Scientist: The site on this YlbF family regulator from Thermoanaerobacteraceae mixes oily side chains with charged ones across several helices. A binder has to cover the oily ones without leaving the charges cut off from both water and a partner. Our starting design is a minibinder of 87 residues.

The target sequence is: MSLVLAKALELGAALSKCEELREVREAERAMLEDPAARALIEEFQNCRQELEWARLQGMEPTAEQEEAFRSVRERMNANPHIIRFLEVQERFEKVLQQVNQIISHALYGGCGGGCAGCSGCEE

The starting binder is: SLHEEFLEVFEKMRQVAEELREIYEANPDSEAAREAFLFAYDVYLARFMTYGLNMEEMTEEELRELLELLRSRLRQARAALEALRAQ

Structure prediction before any mutation:
């Protein structure tokens, strides 16, 4: 096994044990064990699908559909388990992005972290 | 449209997470299968809700960044799926 691959395995082990991933698993469990959160997620999916279907058909959503979506959005934003899950998942995603940035910096050096002119650097 | 691209990526991510779930359920002692399924499912669920809650307030640049992130995570989930199937 090459040195590079050995270090990649160590990185994978560190990620699998990191606090950020543990928090995601705990927040997901808490969210999915909460009947109110589960019901809100299902209602949100249904309301969003209705709005998306109307848009794909070139139709305007009815006032009732818009109000239902607004209402479920507000209740989701008020559910602490849903909001916590979204927050911890974002934190873990940032860890993954930082790992990618470290690797990219090592390979490309002074490209500026996301490369100067950076949407173009990844071409 | 950008909206149609999101719908497509979300559906593909959901499908990969479901396939990973099936492998995990067939191999409940496999930590690799469990972690791959949970990673794909958590990314799908979190980003589906983030997009749905915030899309009207996001700039086109922010939406495109989110879309690129989703495509990257879809590729990672597919690679995990292929690796598990080779076993």

Colleague: The binder's second helix supplies most of the interface, lying against target residues such as Arg25, Phe44 and Phe85, while the first and third helices add a little. All the structures here, and every shift in binding, come from computation, with no measurement to confirm them.

Scientist: What does Arg73His do in the binder's third helix?

Colleague: It gives a predicted loss, so the start remains the incumbent, our best design so far. Histidine still rests against target Glu93 and Leu96 but lacks arginine's salt bridge to Glu93. Binder Arg47 switches from target Glu90 to Glu93, and binder Glu56 loses its bridge to the target's own Arg73. A long, positive side chain probably suits this spot better.

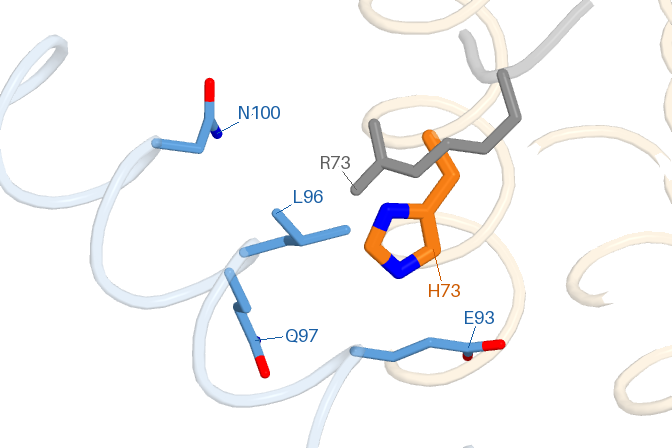
Arg73His, with the old side chain in gray, the new one in orange, and target Glu93, Leu96, Gln97 and Asn100 in blue. The close-ups each come from a single predicted structure, whose polar contacts are dashed; the discussion ignores those that don't recur across predictions.

Scientist: And Leu38Glu with Leu45Met, in the second helix?

Colleague: That mutant is strongly disfavored by the calculation. In the incumbent, Leu38 lies against target Arg25 and Leu45 against target Phe85. The mutant has no reliable placement on the target, so I can't describe new contacts or single out either swap.

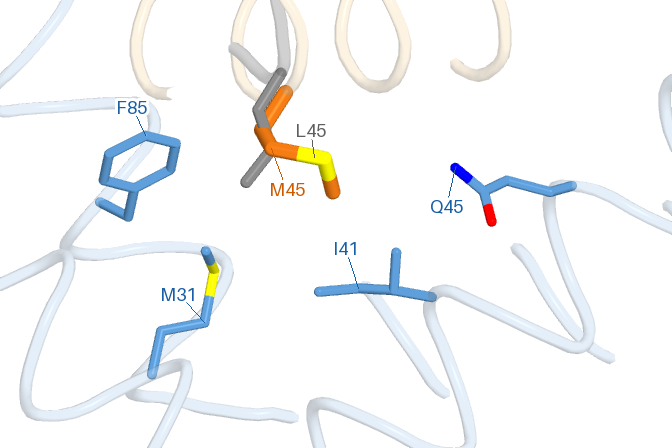
Leu45Met among target Met31, Ile41, Gln45 and Phe85.

Scientist: How about Arg47His with Leu53Trp?

Colleague: It is expected to be a much weaker binder. The swaps replace an arginine paired with target Glu90 and a leucine nestled against target Arg73 and Met76. Lost charge or added bulk could be responsible, but the modelled complex is too uncertain to tell.

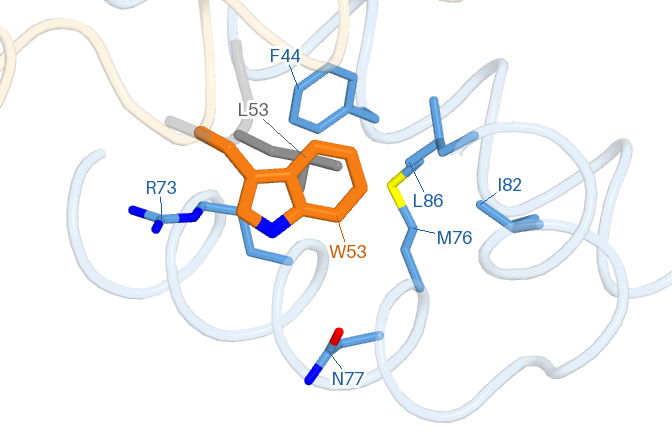
Leu53Trp near target Phe44, Arg73, Met76 and Ile82.

Scientist: What comes of Phe48Glu plus Met49Phe?

Colleague: A large predicted loss. Binder Phe48 ordinarily covers target Phe44, Gln45 and Arg48, while Met49 reaches among target Ile41, Met76, Phe85 and Leu86. A rigid ring may fit that pocket less well than flexible methionine, though no dependable arrangement emerges to show it.

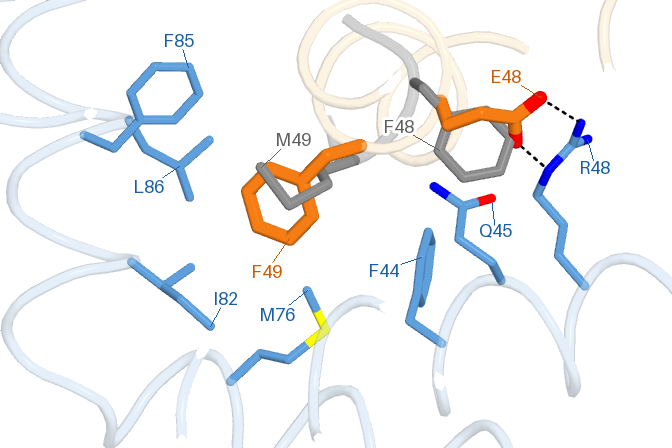
Met49Phe and Phe48Glu with target Phe44, Arg48, Met76 and Phe85.

Scientist: What about Phe39Asn, also in the second helix?

Colleague: This is favored by the calculation and becomes the incumbent. The phenylalanine lies against target Phe92 and Leu96, whereas asparagine makes a hydrogen bond to target Arg25. A neutral polar group beside that arginine seems to be worth more than the ring's hydrophobic contact.

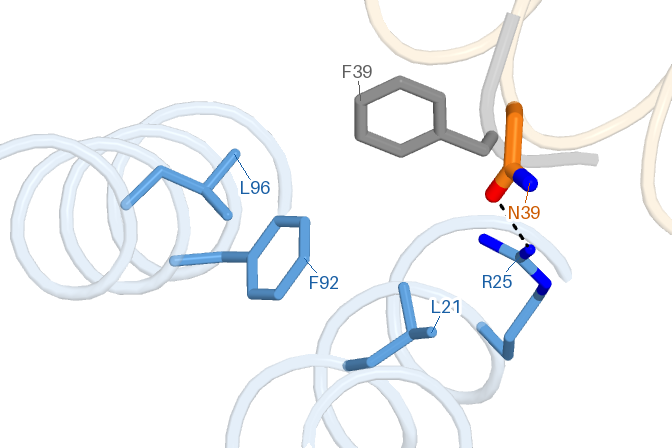
Phe39Asn with target Leu21, Arg25, Phe92 and Leu96.

Scientist: With Asn39 carried forward, how do Glu35Gln and Asp42Tyr fare together?

Colleague: They bring a large predicted loss. Both original acids form salt bridges with target Arg25, and both replacements are neutral. Removing the two charges at once may be costly, or tyrosine may be too big, but the binder's position is too doubtful to decide.

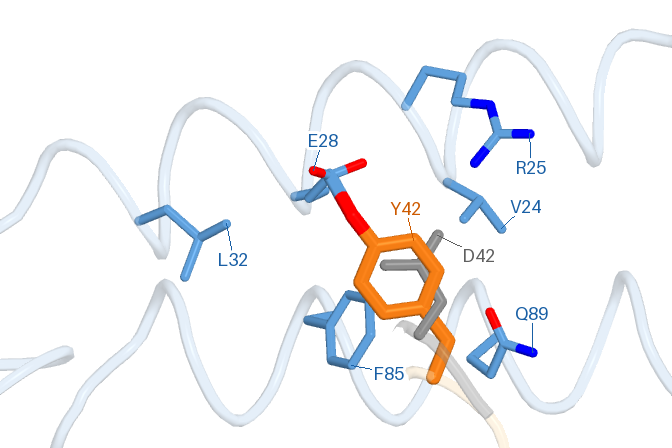
Asp42Tyr beside target Val24, Arg25, Glu28 and Phe85.

Scientist: And Leu38Ser with Leu45Arg?

Colleague: The calculation strongly disfavors them. The incumbent's Leu38 leans on target Arg25, and its Leu45 on target Ile41 and Phe85. A charge on that oily patch is plausibly unwelcome, although the shorter residue at 38 may matter too, and there is no trustworthy complex to inspect.

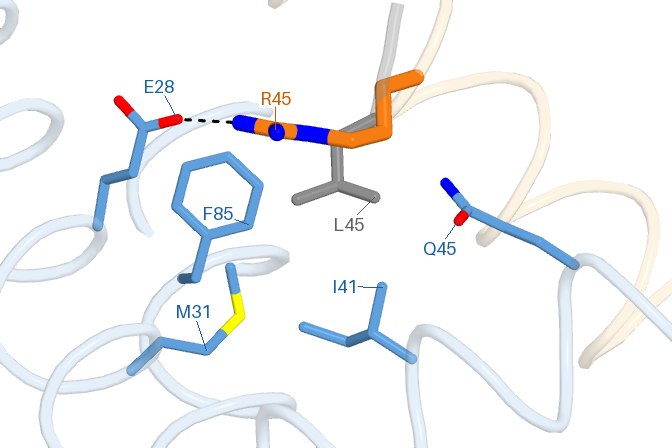
Leu45Arg near target Glu28, Met31, Ile41 and Phe85.

Scientist: What does Asn39Glu do?

Colleague: It is expected to make a far weaker binder, so Asn39 stays. The hydrogen bond to target Arg25 becomes a salt bridge, which hardly explains the result. Perhaps another acid between binder Glu35 and Asp42 crowds too much negative charge together.

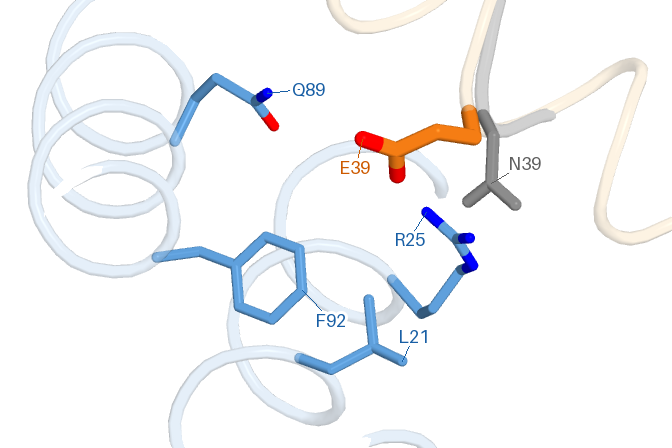
Asn39Glu with target Leu21, Arg25, Gln89 and Phe92.

Scientist: How does Phe48Glu fare by itself?

Colleague: It is a predicted gain, and Glu48 joins Asn39 in the incumbent. Where the ring offers only packing, glutamate stays against target Arg48, forms a salt bridge with it and hydrogen-bonds to target Gln45. Binder Met49 also picks up target Ile41. This points to Met49Phe as the trouble in the earlier pair, though that mutant lacks Asn39.

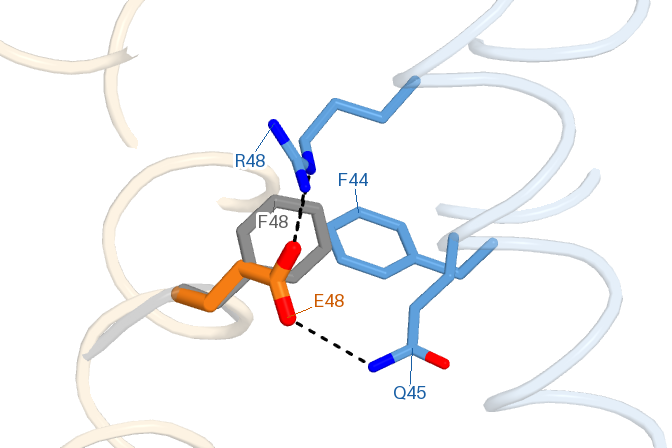
Phe48Glu facing target Phe44, Gln45 and Arg48.

Scientist: What about Ala46Leu together with Thr50Lys?

Colleague: The predicted loss is large. Binder Ala46 sits against target Phe85 and Gln89, and Thr50 only grazes target Leu86. Both swaps add bulk, which might hold the helix away from the target, but the mutant can't be placed with enough certainty to check.

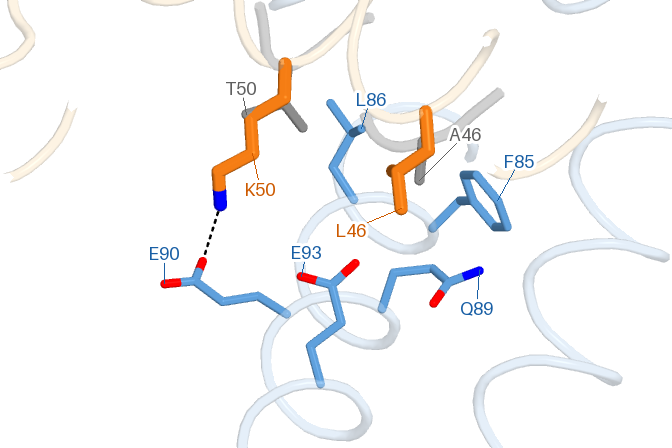
Ala46Leu and Thr50Lys near target Phe85, Leu86, Gln89 and Glu90.

Scientist: And His3Asn in the first helix, combined with Glu48Thr?

Colleague: Predicted binding is about level, and the incumbent stays. Asn3 retains little of histidine's contact with target Arg55. Thr48 loses the salt bridge but still touches target Arg48 and hydrogen-bonds to target Gln45. Binder Met49 lets go of target Ile41, while binder Tyr44 gains a hydrogen bond to Arg48, which may compensate.

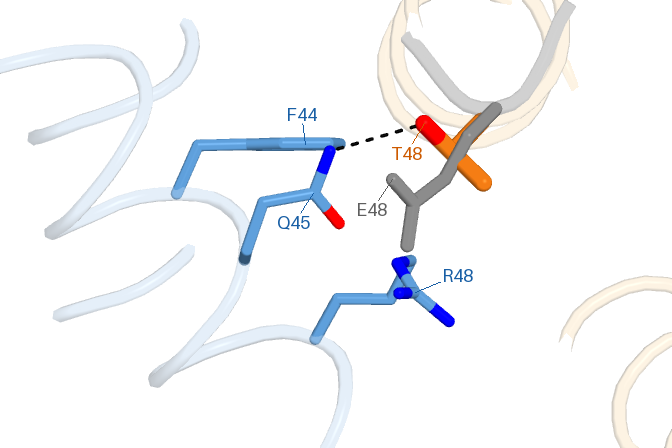
Glu48Thr beside target Phe44, Gln45 and Arg48.

Scientist: What does Glu48Tyr do?

Colleague: The calculation has no real preference, so Glu48 is kept. Tyrosine lies against target Phe44 and Gln45 without glutamate's hydrogen bond or salt bridge, and binder Gly52 loses its backbone hydrogen bond to target Arg73. The bridge therefore looks dispensable. Glutamate, threonine and tyrosine all carry a polar group that phenylalanine lacks, which may be what counts.

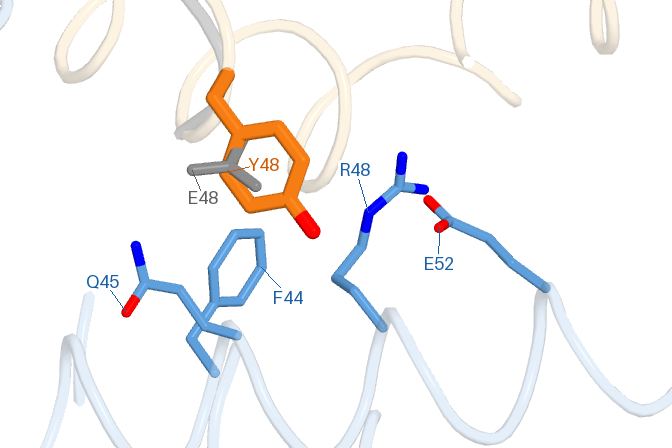
Glu48Tyr with target Phe44, Gln45, Arg48 and Glu52.

Scientist: How about Arg47Glu with Gly52Asp?

Colleague: That pair is heavily disfavored by the calculation. Arg47 hydrogen-bonds to target Gln89 and pairs with target Glu90, whereas Glu47 sits near the like charge of target Glu93. Asp52 keeps the backbone bond, meets target Phe44 and Phe69, and bridges to target Arg48. Binder Leu45 gains contact, while Leu7, Glu48 and Met49 lose some. Repulsion at 47 or crowding at 52 could outweigh the additions.

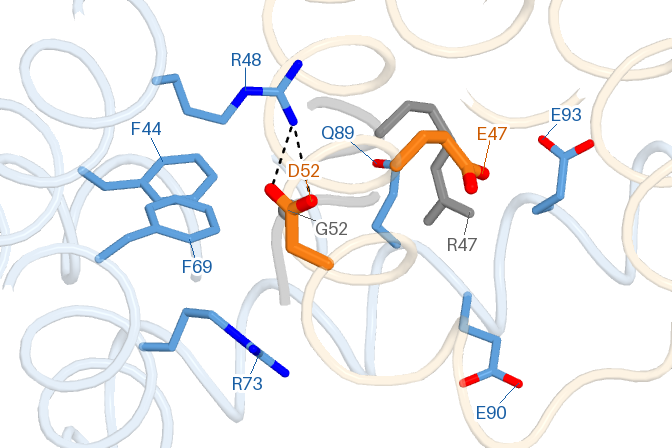
Gly52Asp and Arg47Glu with target Phe44, Arg48, Phe69, Glu90 and Glu93.

Scientist: And Glu4Val with Leu53Val?

Colleague: A much weaker binder is expected. Position 4 has no lasting target contact either way. Leu53 rests on target Arg73 and Met76, but the shorter valine scarcely reaches Arg73, and the backbone bonds from binder 52 and 53 to that arginine disappear. I suspect position 53, although valine is a poor helix former at either place.

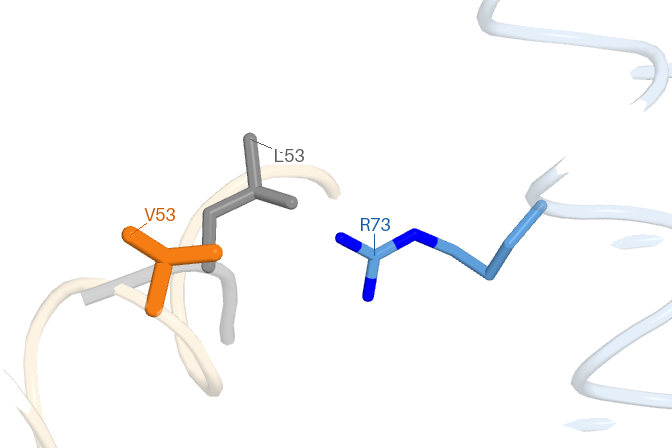
Leu53Val beside target Arg73, with the old binder laid onto the new pose.

Scientist: What comes of Leu7Tyr plus Gly52Val?

Colleague: A predicted loss. Tyr7 touches target Glu52 just as leucine does. Val52 meets target Phe44, Phe69 and Arg73 but gives up glycine's backbone hydrogen bond to Arg73. Binder Glu48 also loses its bond to target Gln45, and Met49 its contact with target Ile41. A side chain at 52 may disturb how the helix sits.

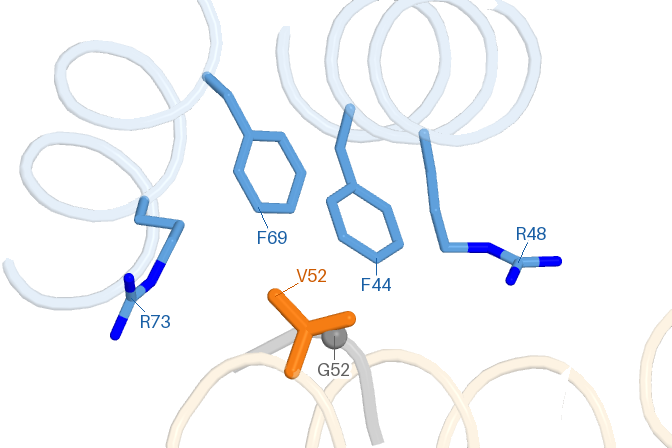
Gly52Val among target Phe44, Arg48, Phe69 and Arg73.

Scientist: What about Phe10Leu in the first helix with Leu69Gln in the third?

Colleague: This mutant is expected to be a stronger binder, and both swaps enter the incumbent. Leu10 brushes target Arg48, where phenylalanine has no consistent contact. Gln69 trades leucine's packing against target Glu93 for a light touch on target Gln97. Binder Arg47 now pairs with Glu93 and binder Glu48 settles against target Gln45, though binder Asp42 leaves target Phe85. The benefit may be indirect, and neither swap can claim it alone.

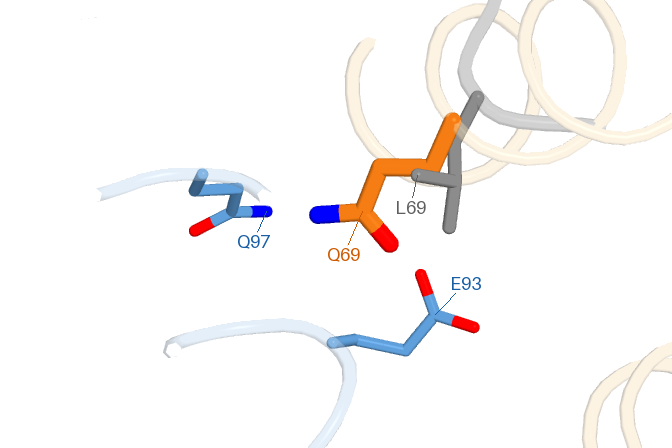
Leu69Gln near target Glu93 and Gln97.

Scientist: And Tyr41Arg with Asp42Ser, in the second helix?

Colleague: They give a predicted gain and are both carried forward. Tyr41 only skims target Glu28 and Leu32, whereas arginine forms a salt bridge with the first and lies along the second. Asp42 touches target Val24 and pairs with target Arg25, but sits close to the negative Glu28. Serine instead hydrogen-bonds to Glu28 and touches target Phe85, and binder Leu45 gains Leu32. Together, the swaps appear to turn repulsion around Glu28 into attraction.

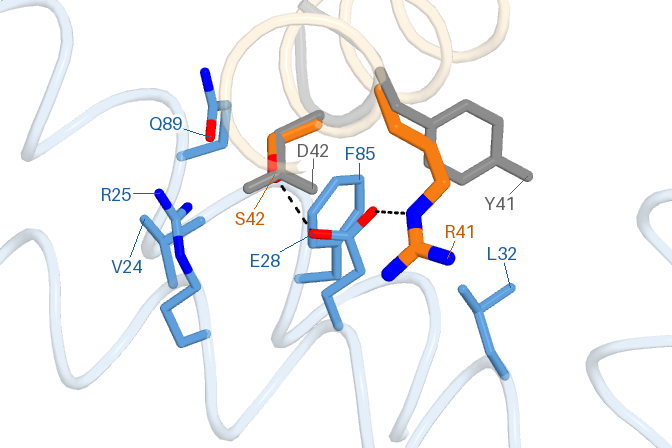
Asp42Ser and Tyr41Arg with target Arg25, Glu28, Leu32 and Phe85.

Scientist: How do Leu38Lys and Met49Tyr fare?

Colleague: The calculation disfavors them sharply. The incumbent's Met49 is enclosed by target Met31, Ile41, Phe44, Met76, Phe85 and Leu86, and its Leu38 rests on target Arg25. Tyrosine may overfill the pocket, and lysine may repel the arginine. With no credible geometry for the mutant, both remain inferences.

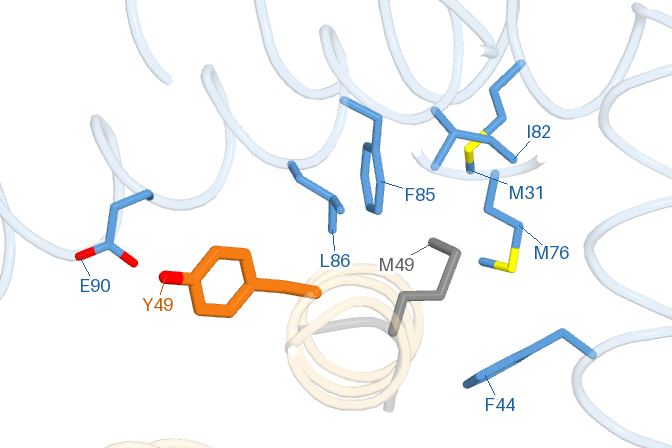
Met49Tyr, laid onto the earlier design's pose, among target Met31, Phe44, Met76, Phe85 and Leu86.

Scientist: What about Glu35Asp with Leu38Met?

Colleague: Little change in binding is predicted, so the incumbent stands. Methionine covers target Arg25 as leucine does, while the shorter Asp35 loses the salt bridge and hardly reaches that arginine. Binder Gly52 also loses its backbone bond to target Arg73. Neither interaction seems essential in this setting.

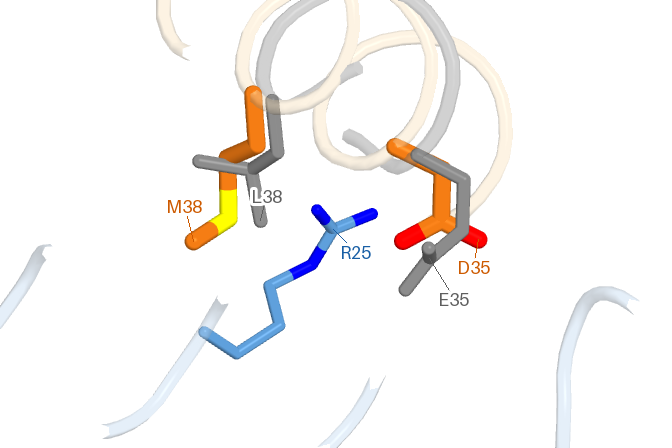
Leu38Met and Glu35Asp beside target Arg25.

Scientist: Which design ranks best overall?

Colleague: The one carrying Phe10Leu, Phe39Asn, Tyr41Arg, Asp42Ser, Phe48Glu and Leu69Gln. It is expected to be a far stronger binder than the start, and its interface is modelled with confidence.

Its sequence is: SLHEEFLEVLEKMRQVAEELREIYEANPDSEAAREAFLNARSVYLAREMTYGLNMEEMTEEELRELLEQLRSRLRQARAALEALRAQ

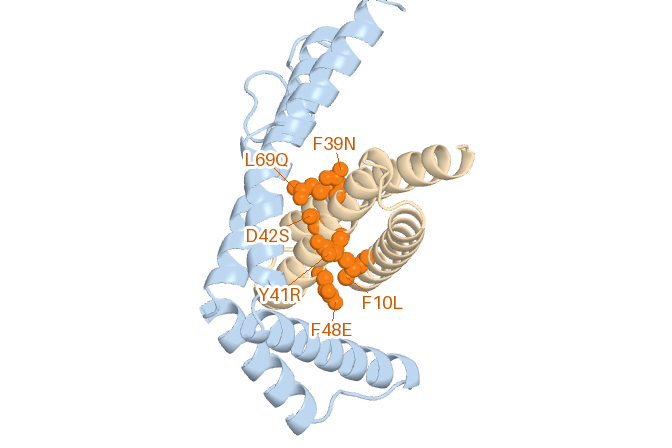
The whole final complex, with the target in pale blue, the binder in pale orange and the side chains that differ from the start as orange spheres.

Scientist: So what does this target want from a binder?

Colleague: The predictions favor a helix with a nonpolar middle: binder Leu45 and a small Ala46 against target Phe85, flexible Met49 in the hydrophobic pocket, and Gly52 and Leu53 beside target Arg73. Leucine, or apparently methionine, serves at binder position 38 against target Arg25.

Around that middle, they favor matched polar groups. These are a neutral Asn39 for target Arg25, Arg41 and Ser42 for target Glu28, a side chain with a polar group at 48 for target Gln45 and Arg48, and binder arginines at 47 and 73 for target Glu93.

They disfavor glutamate at binder position 39 and histidine at 73. On the less certain evidence of paired swaps, they also argue against aromatic rings at 42 or 49, extra bulk at 46 or 52, a charge at 45, an acid at 47, and a larger or smaller residue at 53.